The surface covered by the binder consisted of several strands and their neighbouring loops, where hydrophobic side chains lay among acidic ones. It belonged to a non-heme iron oxygenase ferredoxin subunit from Pseudomonadota, and the binder was a helical minibinder of 94 residues.

Target sequence: MSAWTDIGAAADLADSARLLAEIDGYYLQCVQVGGDLYAFEDRCTHDDAPLDDAEIEGREIICPRHGSRFCLRTGAALTPPAYEPLRIFEVRQHGDRIEVRAP

Starting binder sequence: GAAALAELRAVLRAVDRGEVSFRLLRRARRVNRDAGEDDPAQRRLLEEIFRRAVRLIPDRDASARLQLNYYVRRYMGRRYASLEALVASPEYRR

The two are predicted to dock like this:
Amino acid sequence: MSAWTDIGAAADLADSARLLAEIDGYYLQCVQVGGDLYAFEDRCTHDDAPLDDAEIEGREIICPRHGSRFCLRTGAALTPPAYEPLRIFEVRQHGDRIEVRAP
Amino acid sequence: GAAALAELRAVLRAVDRGEVSFRLLRRARRVNRDAGEDDPAQRRLLEEIFRRAVRLIPDRDASARLQLNYYVRRYMGRRYASLEALVASPEYRR
């Protein structure tokens, strides 16, 4: 069973900021939207582009290269040219910290 | 360009004052990306910002080091495969 990994302060998600980390070979991103936490692989599945400054619209993240949209909750690729989902990580707030775990 | 260099120098001065935060480092990354990432002077400033920031973050802060490793690999991955490689480099040890 994977252990929870502390990736930063919950306060660092304020004002649409993001937590970014590299864990076990994965680049991951964590965001808070409407009080909900989402953690996902920071990699567009179409061309491996980073998503670190990709636009978030509602609960979708939009790859800046070719405009593939992904659902933050499920990782689902919602528009081409991506067809594969983002890997989703478990995420929680534990005290004032944000922790993630591989599914 | 000249505006991007001025902004990166301002970030470097803030890091030198001990004002290290990931918001500040993300700002430096964004400035460099928006101005075009092929400028060697901008690249050198960005690398210096991160080298100094790494020195100010204690080894015991594991979450900060995971975040630093992301930035080193994403920003400086053509030069350094990891935070460990950056720390081991001659440039860091100066």

All structures were predicted by computation, and all outcomes were calculated from their interfaces rather than measured.

In the starting model, binder helix 4 ran from target Asp6 and Ile7, across Leu20 to Ile23, to Tyr27, Asp42 and Pro50. Arginines on helix 2 reached the target loops at Ala14, Arg18 and Asp53. Each variant was made from and compared with the reference, meaning the best design up to that point, initially the starting sequence.

The first variant combined arginine 33 to phenylalanine with tyrosine 70 to leucine, which greatly worsened predicted binding. Binder Arg33, on helix 2, had formed a salt bridge with target Asp53. Tyr70, on helix 4, had rested against target Leu20, Ala21, Tyr27 and Asp42 and hydrogen-bonded to the last. Neither replacement could supply those polar interactions, and no reliable binding mode emerged.

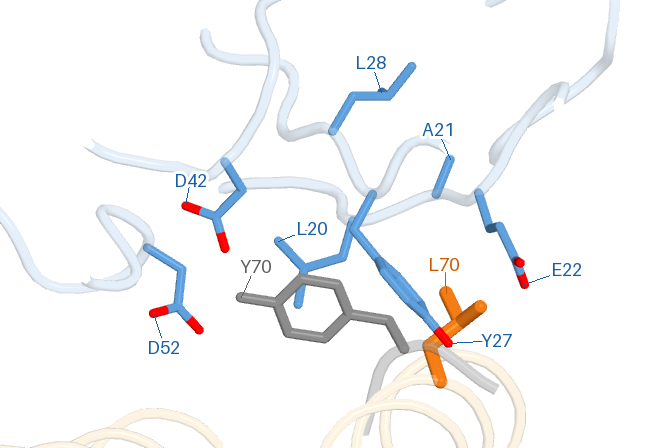
Tyrosine 70 to leucine beside target Leu20, Tyr27 and Asp42, with the old side chain gray, the new one orange and target residues blue. Each close-up shows one of several predicted models, with close polar atoms joined by dashes; only those that persist from model to model count as bonds in the text.

With tyrosine 70 to isoleucine alone, predicted binding suffered severely. The binder could not be placed with confidence, suggesting that a smaller aliphatic group could not replace a ring that both covered target Leu20 and Tyr27 and presented a hydroxyl to Asp42.

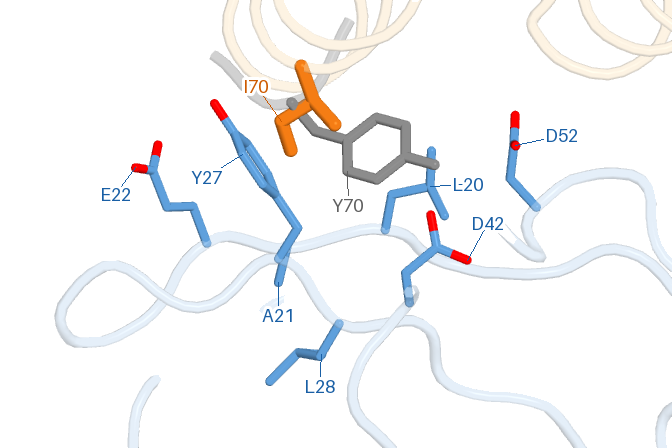
Tyrosine 70 to isoleucine among target Leu20, Ala21, Tyr27 and Asp42.

The expected effect on affinity of arginine 30 to tyrosine with tyrosine 71 to phenylalanine was beneficial. On helix 2, Arg30 had only grazed target Asp53, whereas Tyr30 lay against Asp52 and Asp53 and hydrogen-bonded to their backbone. On helix 4, Phe71 retained the contact with target Leu20, which apparently needed no hydroxyl. The contributions were not separated, and both mutations entered the reference.

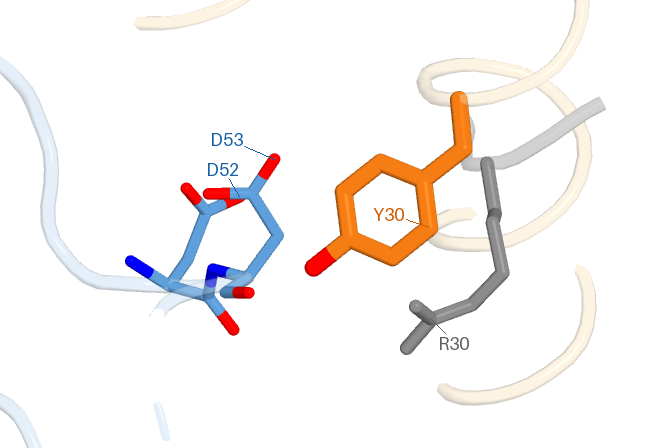
Arginine 30 to tyrosine beside target Asp52 and Asp53.

When tyrosine 30 to arginine and isoleucine 57 to leucine were introduced, the reference was outperformed as a predicted binder. The restored Arg30 gave up the tyrosine's contacts, and loop residue 57 had no lasting target contact in either form. Elsewhere, binder Asp61 gained a salt bridge with target Arg97, and binder Ser63 a hydrogen bond to the backbone of target Gly8, so the benefit may have been indirect. The new reference differed from the start by Leu57 and Phe71.

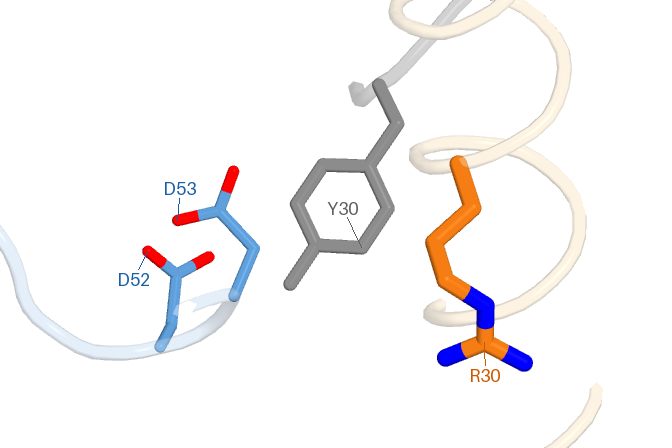
Tyrosine 30 to arginine beside target Asp52 and Asp53.

The computed outcome of serine 63 to alanine with valine 87 to leucine was a loss of target engagement. Ala63, on helix 4, still touched target Asp6 and Ile7 but lacked the serine's hydrogen bonds to Arg97 and the backbone of Ile7 and Gly8, a plausible cause. Binder Asp61 also lost its salt bridge, although binder Arg73 gained a hydrogen bond to target Tyr27. Residue 87, on helix 5, made no persistent contact.

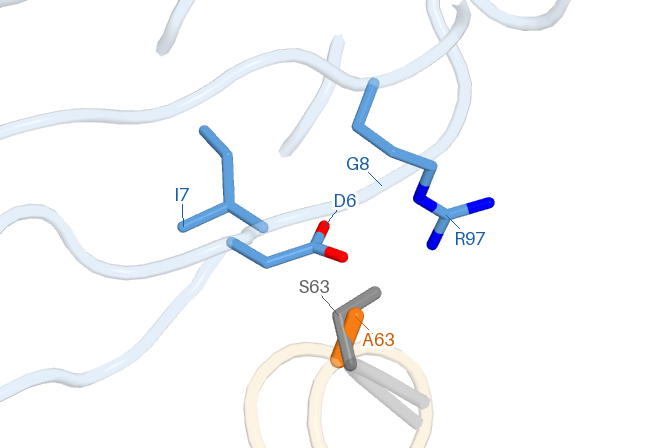
Serine 63 to alanine with target Asp6, Ile7, Gly8 and Arg97.

Next came arginine 26 to histidine with aspartate 61 to asparagine, which weakened predicted binding. Residue 26, on helix 2, stayed against target Leu20 and exchanged a hydrogen bond to the Arg18 backbone for bonds to Asp52. Neutralizing loop residue 61 removed a like charge near target Asp12 but also the salt bridge to Arg97, and binder Ser63 lost its bond to target Gly8. The losses apparently outweighed the gains.

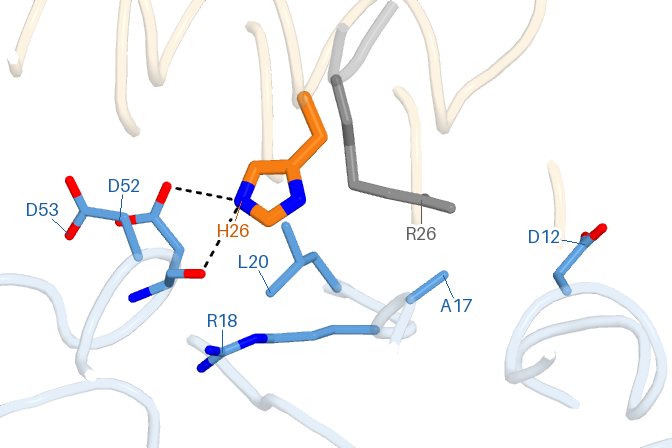
Arginine 26 to histidine among target Arg18, Leu20, Asp52 and Asp53.

In the case of asparagine 69 to histidine with arginine 74 to tyrosine, modelled binding deteriorated sharply. On helix 4, Asn69 had touched target Glu22, while Arg74 had lain against target Tyr27 and Pro50 and held Asp42 through a salt bridge and a bond to its backbone. No dependable complex was obtained. Removing the positive charge was a likely cause, though it was not tested alone.

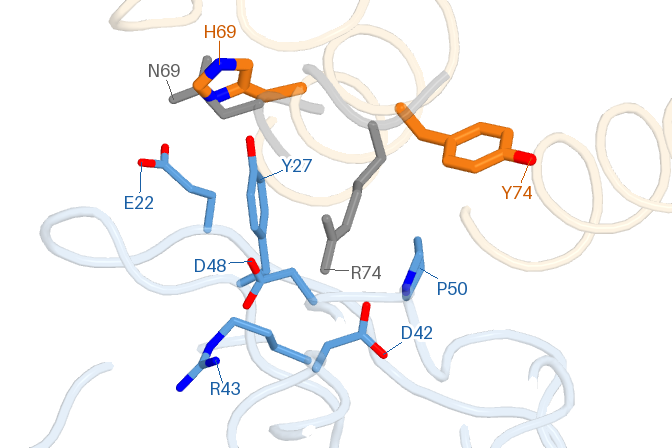
Arginine 74 to tyrosine and asparagine 69 to histidine, overlaid on the reference pose near target Glu22, Tyr27, Asp42 and Pro50.

The predicted effect of aspartate 61 to proline with alanine 64 to glutamine was strongly detrimental. The loop lost its salt bridge to target Arg97, binder Ser63 lost its bond to target Gly8, and Gln64 on helix 4 found no stable partner. Proline may also have constrained the loop leading into that helix.

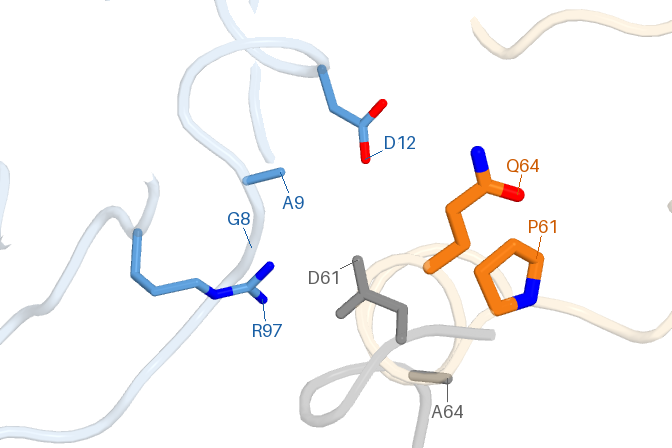
Aspartate 61 to proline and alanine 64 to glutamine near target Gly8, Asp12 and Arg97.

When aspartate 61 to proline was paired instead with leucine 66 to arginine, the reference remained the better predicted binder. Arg66, on helix 4, preserved the leucine's main-chain hydrogen bond with target Glu22 and its contact with Ile23, while also reaching Thr5 and bonding to the Asp6 backbone. These additions may have partly offset the repeated loss of the links to target Arg97 and Gly8.

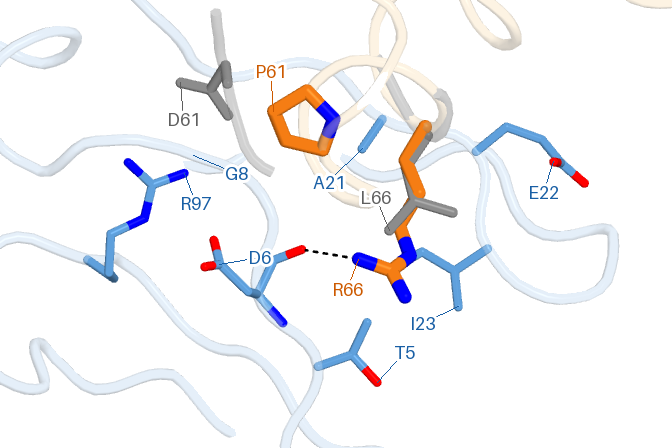
Leucine 66 to arginine and aspartate 61 to proline with target Thr5, Asp6, Glu22, Ile23 and Arg97.

The outcome of glutamine 67 to tryptophan was a large loss in predicted engagement. Gln67, on helix 4, had hydrogen-bonded to the backbone of target Ile7, whereas the bulky indole merely brushed Leu20 and Ala21. Binder Ser63 also lost its bond to target Gly8. New contacts of binder Phe22 with target Leu19 and binder Leu66 with target Ala21 did not compensate.

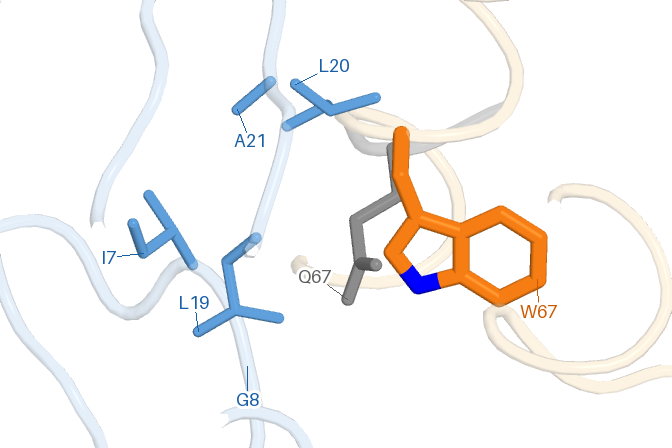
Glutamine 67 to tryptophan near target Ile7, Leu20 and Ala21.

Another variant carried leucine 66 to methionine and arginine 74 to glycine, which greatly worsened predicted binding. It had no well-defined position on the target. Glycine removed the side chain that had engaged target Tyr27, Asp42 and Pro50 and may have loosened helix 4, but an effect of Met66 near target Ile23 could not be excluded.

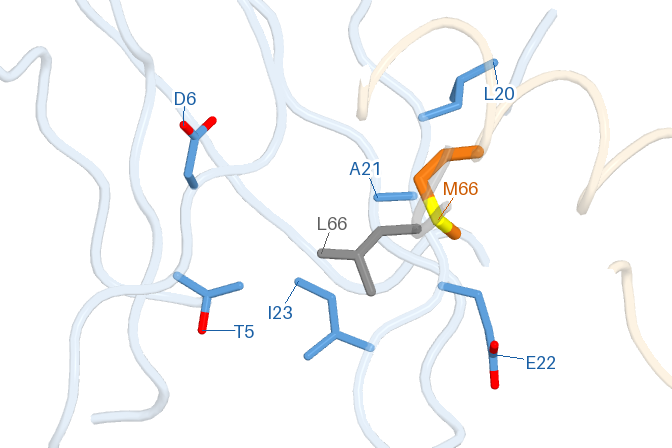
Leucine 66 to methionine, overlaid on the reference pose near target Glu22 and Ile23.

As for glutamine 67 to aspartate, computed binding suffered heavily. No convincing complex was found. Aspartate is shorter than glutamine and lacks its amide donor, so it probably could not maintain the bond to the target Ile7 backbone, and it brought negative charge to an already acidic surface.

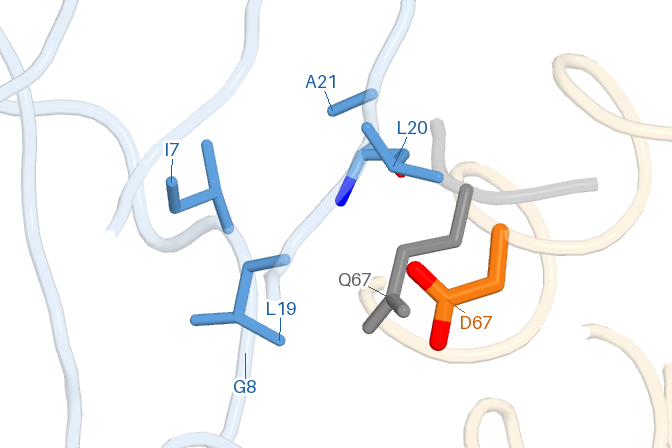
Glutamine 67 to aspartate, overlaid on the reference pose near target Ile7, Gly8 and Ala21.

The expected effect on affinity of alanine 10 to serine with phenylalanine 71 to leucine was detrimental. Residue 10, on helix 1, had no regular target contact before or after. Leu71 failed to keep the phenylalanine's contact with target Leu20, suggesting that the ring's reach mattered. A new salt bridge from binder Arg30 to target Asp53 did not make up the difference.

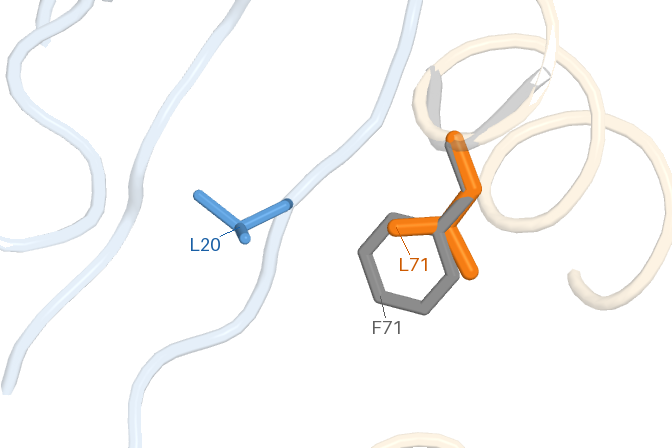
Phenylalanine 71 to leucine beside target Leu20.

With arginine 26 to tyrosine and glutamine 67 to phenylalanine in place, the reference was by far the better predicted binder. The variant's placement was uncertain. Both original side chains had hydrogen-bonded to target backbone, at Arg18 and Ile7 respectively. Phenylalanine cannot do so, and the earlier single mutations suggested that losing Gln67 could have sufficed.

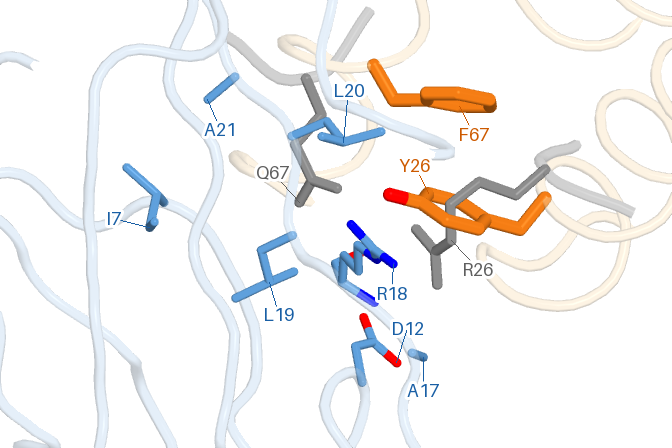
Arginine 26 to tyrosine and glutamine 67 to phenylalanine, overlaid on the reference pose near target Ile7, Arg18 and Leu20.

The outcome of leucine 46 to tyrosine was an improvement in predicted engagement. This helix 3 position made no sustained target contact with either side chain, so direct contacts did not explain the gain. Binder Arg26 acquired a salt bridge with target Asp53 while binder Arg29 lost one with target Asp52, perhaps reflecting an adjustment of helix 2. Tyr46 was carried forward in the reference.

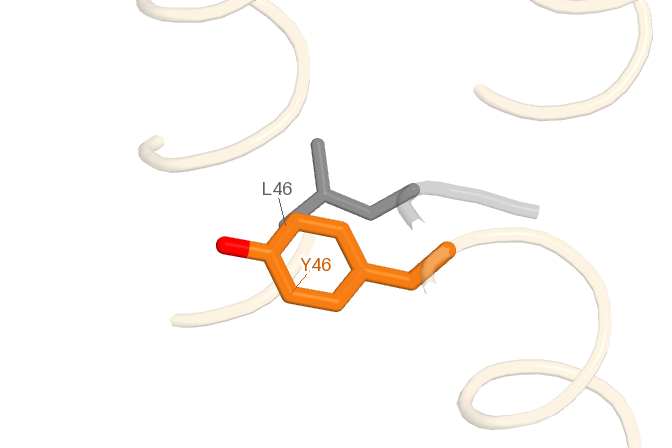
Leucine 46 to tyrosine, with no target residue near enough to be drawn.

Arginine 26 to leucine was then combined with arginine 73 to isoleucine, which weakened modelled binding. Leu26 avoided the like charge of target Arg18 but gave up contact with Leu20, the bond to the Asp52 backbone and the salt bridge to Asp53. Ile73, on helix 4, still touched target Tyr27 but could not pair with Glu22, to which binder Asn69 now hydrogen-bonded. Binder Ser63 also lost its bond to target Ile7. Either missing charge could have contributed.

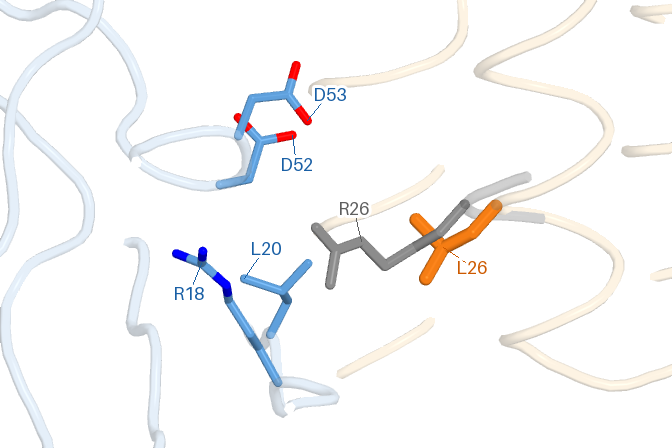
Arginine 26 to leucine among target Arg18, Leu20, Asp52 and Asp53.

With phenylalanine 71 to arginine and valine 87 to glutamate, predicted binding suffered. Arg71 touched target Leu20 and bonded to its backbone, but binder Arg26 lost contact with that leucine, and binder Asn69 switched from packing to hydrogen bonding at target Glu22. A charged group may have suited the leucine less well than a ring, although Glu87, which had no stable target contact, could have acted indirectly.

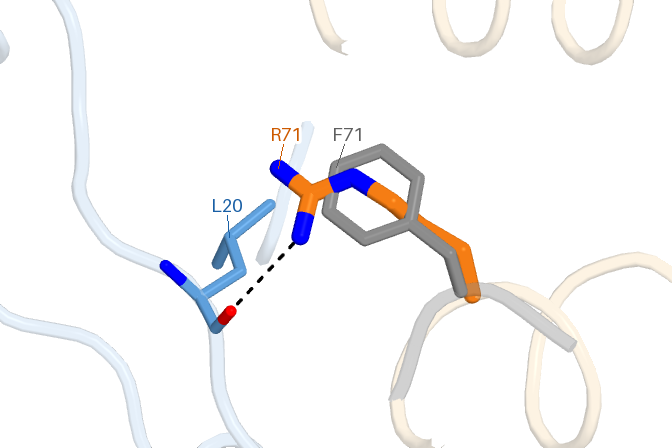
Phenylalanine 71 to arginine beside target Leu20.

The computed effect of glutamine 67 to methionine with arginine 74 to valine was severely detrimental. No reliable binding mode remained. These nonpolar side chains could reproduce neither the hydrogen bond to target Ile7 nor the salt bridge to Asp42, consistent with earlier losses involving both positions.

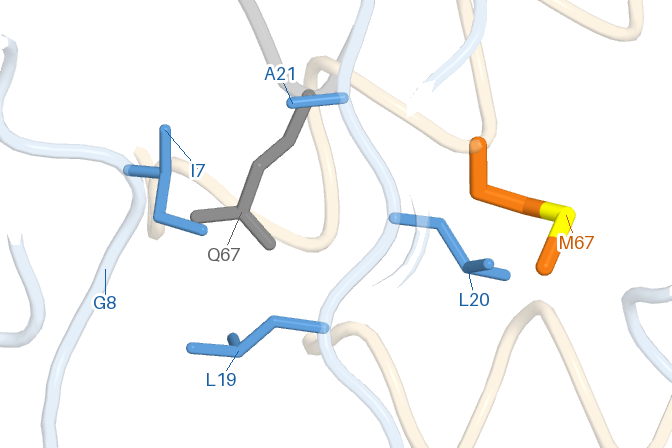
Glutamine 67 to methionine, overlaid on the reference pose near target Ile7, Leu20 and Ala21.

When serine 63 to alanine was made alone, the reference was again the better predicted binder. Contact with target Asp6 and Ile7 persisted, but the hydrogen bonds to Arg97 and the backbone of Ile7 and Gly8 disappeared. With no accompanying mutation, this pointed to the serine hydroxyl as the useful feature.

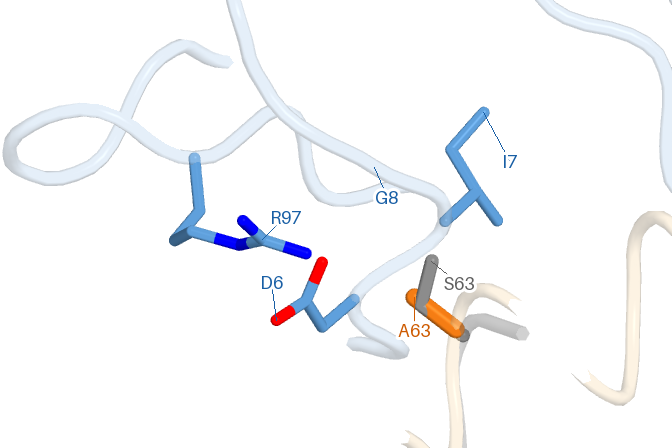
Serine 63 to alanine beside target Asp6, Ile7, Gly8 and Arg97.

The best design overall carried leucine 46 to tyrosine, isoleucine 57 to leucine and tyrosine 71 to phenylalanine. It was predicted to bind far better than the starting design, and its interface was modelled with confidence.

Final binder sequence: GAAALAELRAVLRAVDRGEVSFRLLRRARRVNRDAGEDDPAQRRLYEEIFRRAVRLLPDRDASARLQLNYFVRRYMGRRYASLEALVASPEYRR

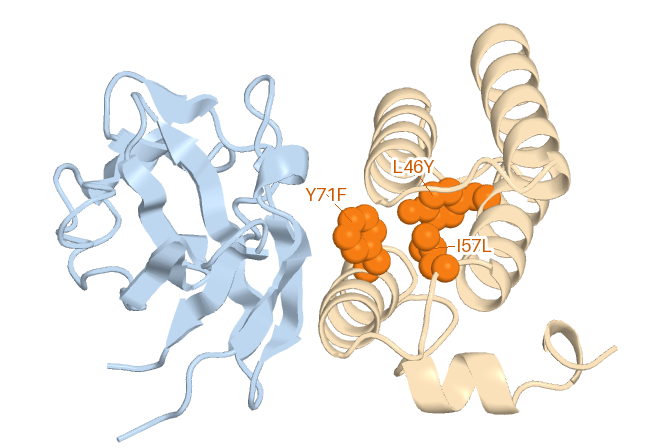
The final complex, with the target pale blue, the binder pale orange and side chains that differ from the start shown as orange spheres.

Taken together, the predictions favored a binder whose helix 4 combined hydrogen bonding, aromatic packing and positive charge. The preferred polar groups were a small hydroxyl at position 63 and a glutamine amide at 67, both directed at the target backbone around Ile7, while the main chain of binder Leu66 paired with target Glu22. The preferred rings were tyrosine at 70, spanning target Leu20, Tyr27 and Asp42, and phenylalanine at 71, against Leu20. Arginines at binder positions 73 and 74 matched target Glu22 and Asp42, and those at 26, 30 and 33 on helix 2 matched target Asp53, although none was mutated alone. Binder Tyr75 bonded to target Asp52 but was untested, and binder Tyr46 and Leu57 were retained without steady contacts of their own. The predictions disfavored aliphatic residues at 70, every replacement tried at 67 and removal of the hydroxyl at 63. On the weaker evidence of paired mutations, they also argued against losing the ring at 71, the acid at 61 or the arginines at 26, 73 and especially 74.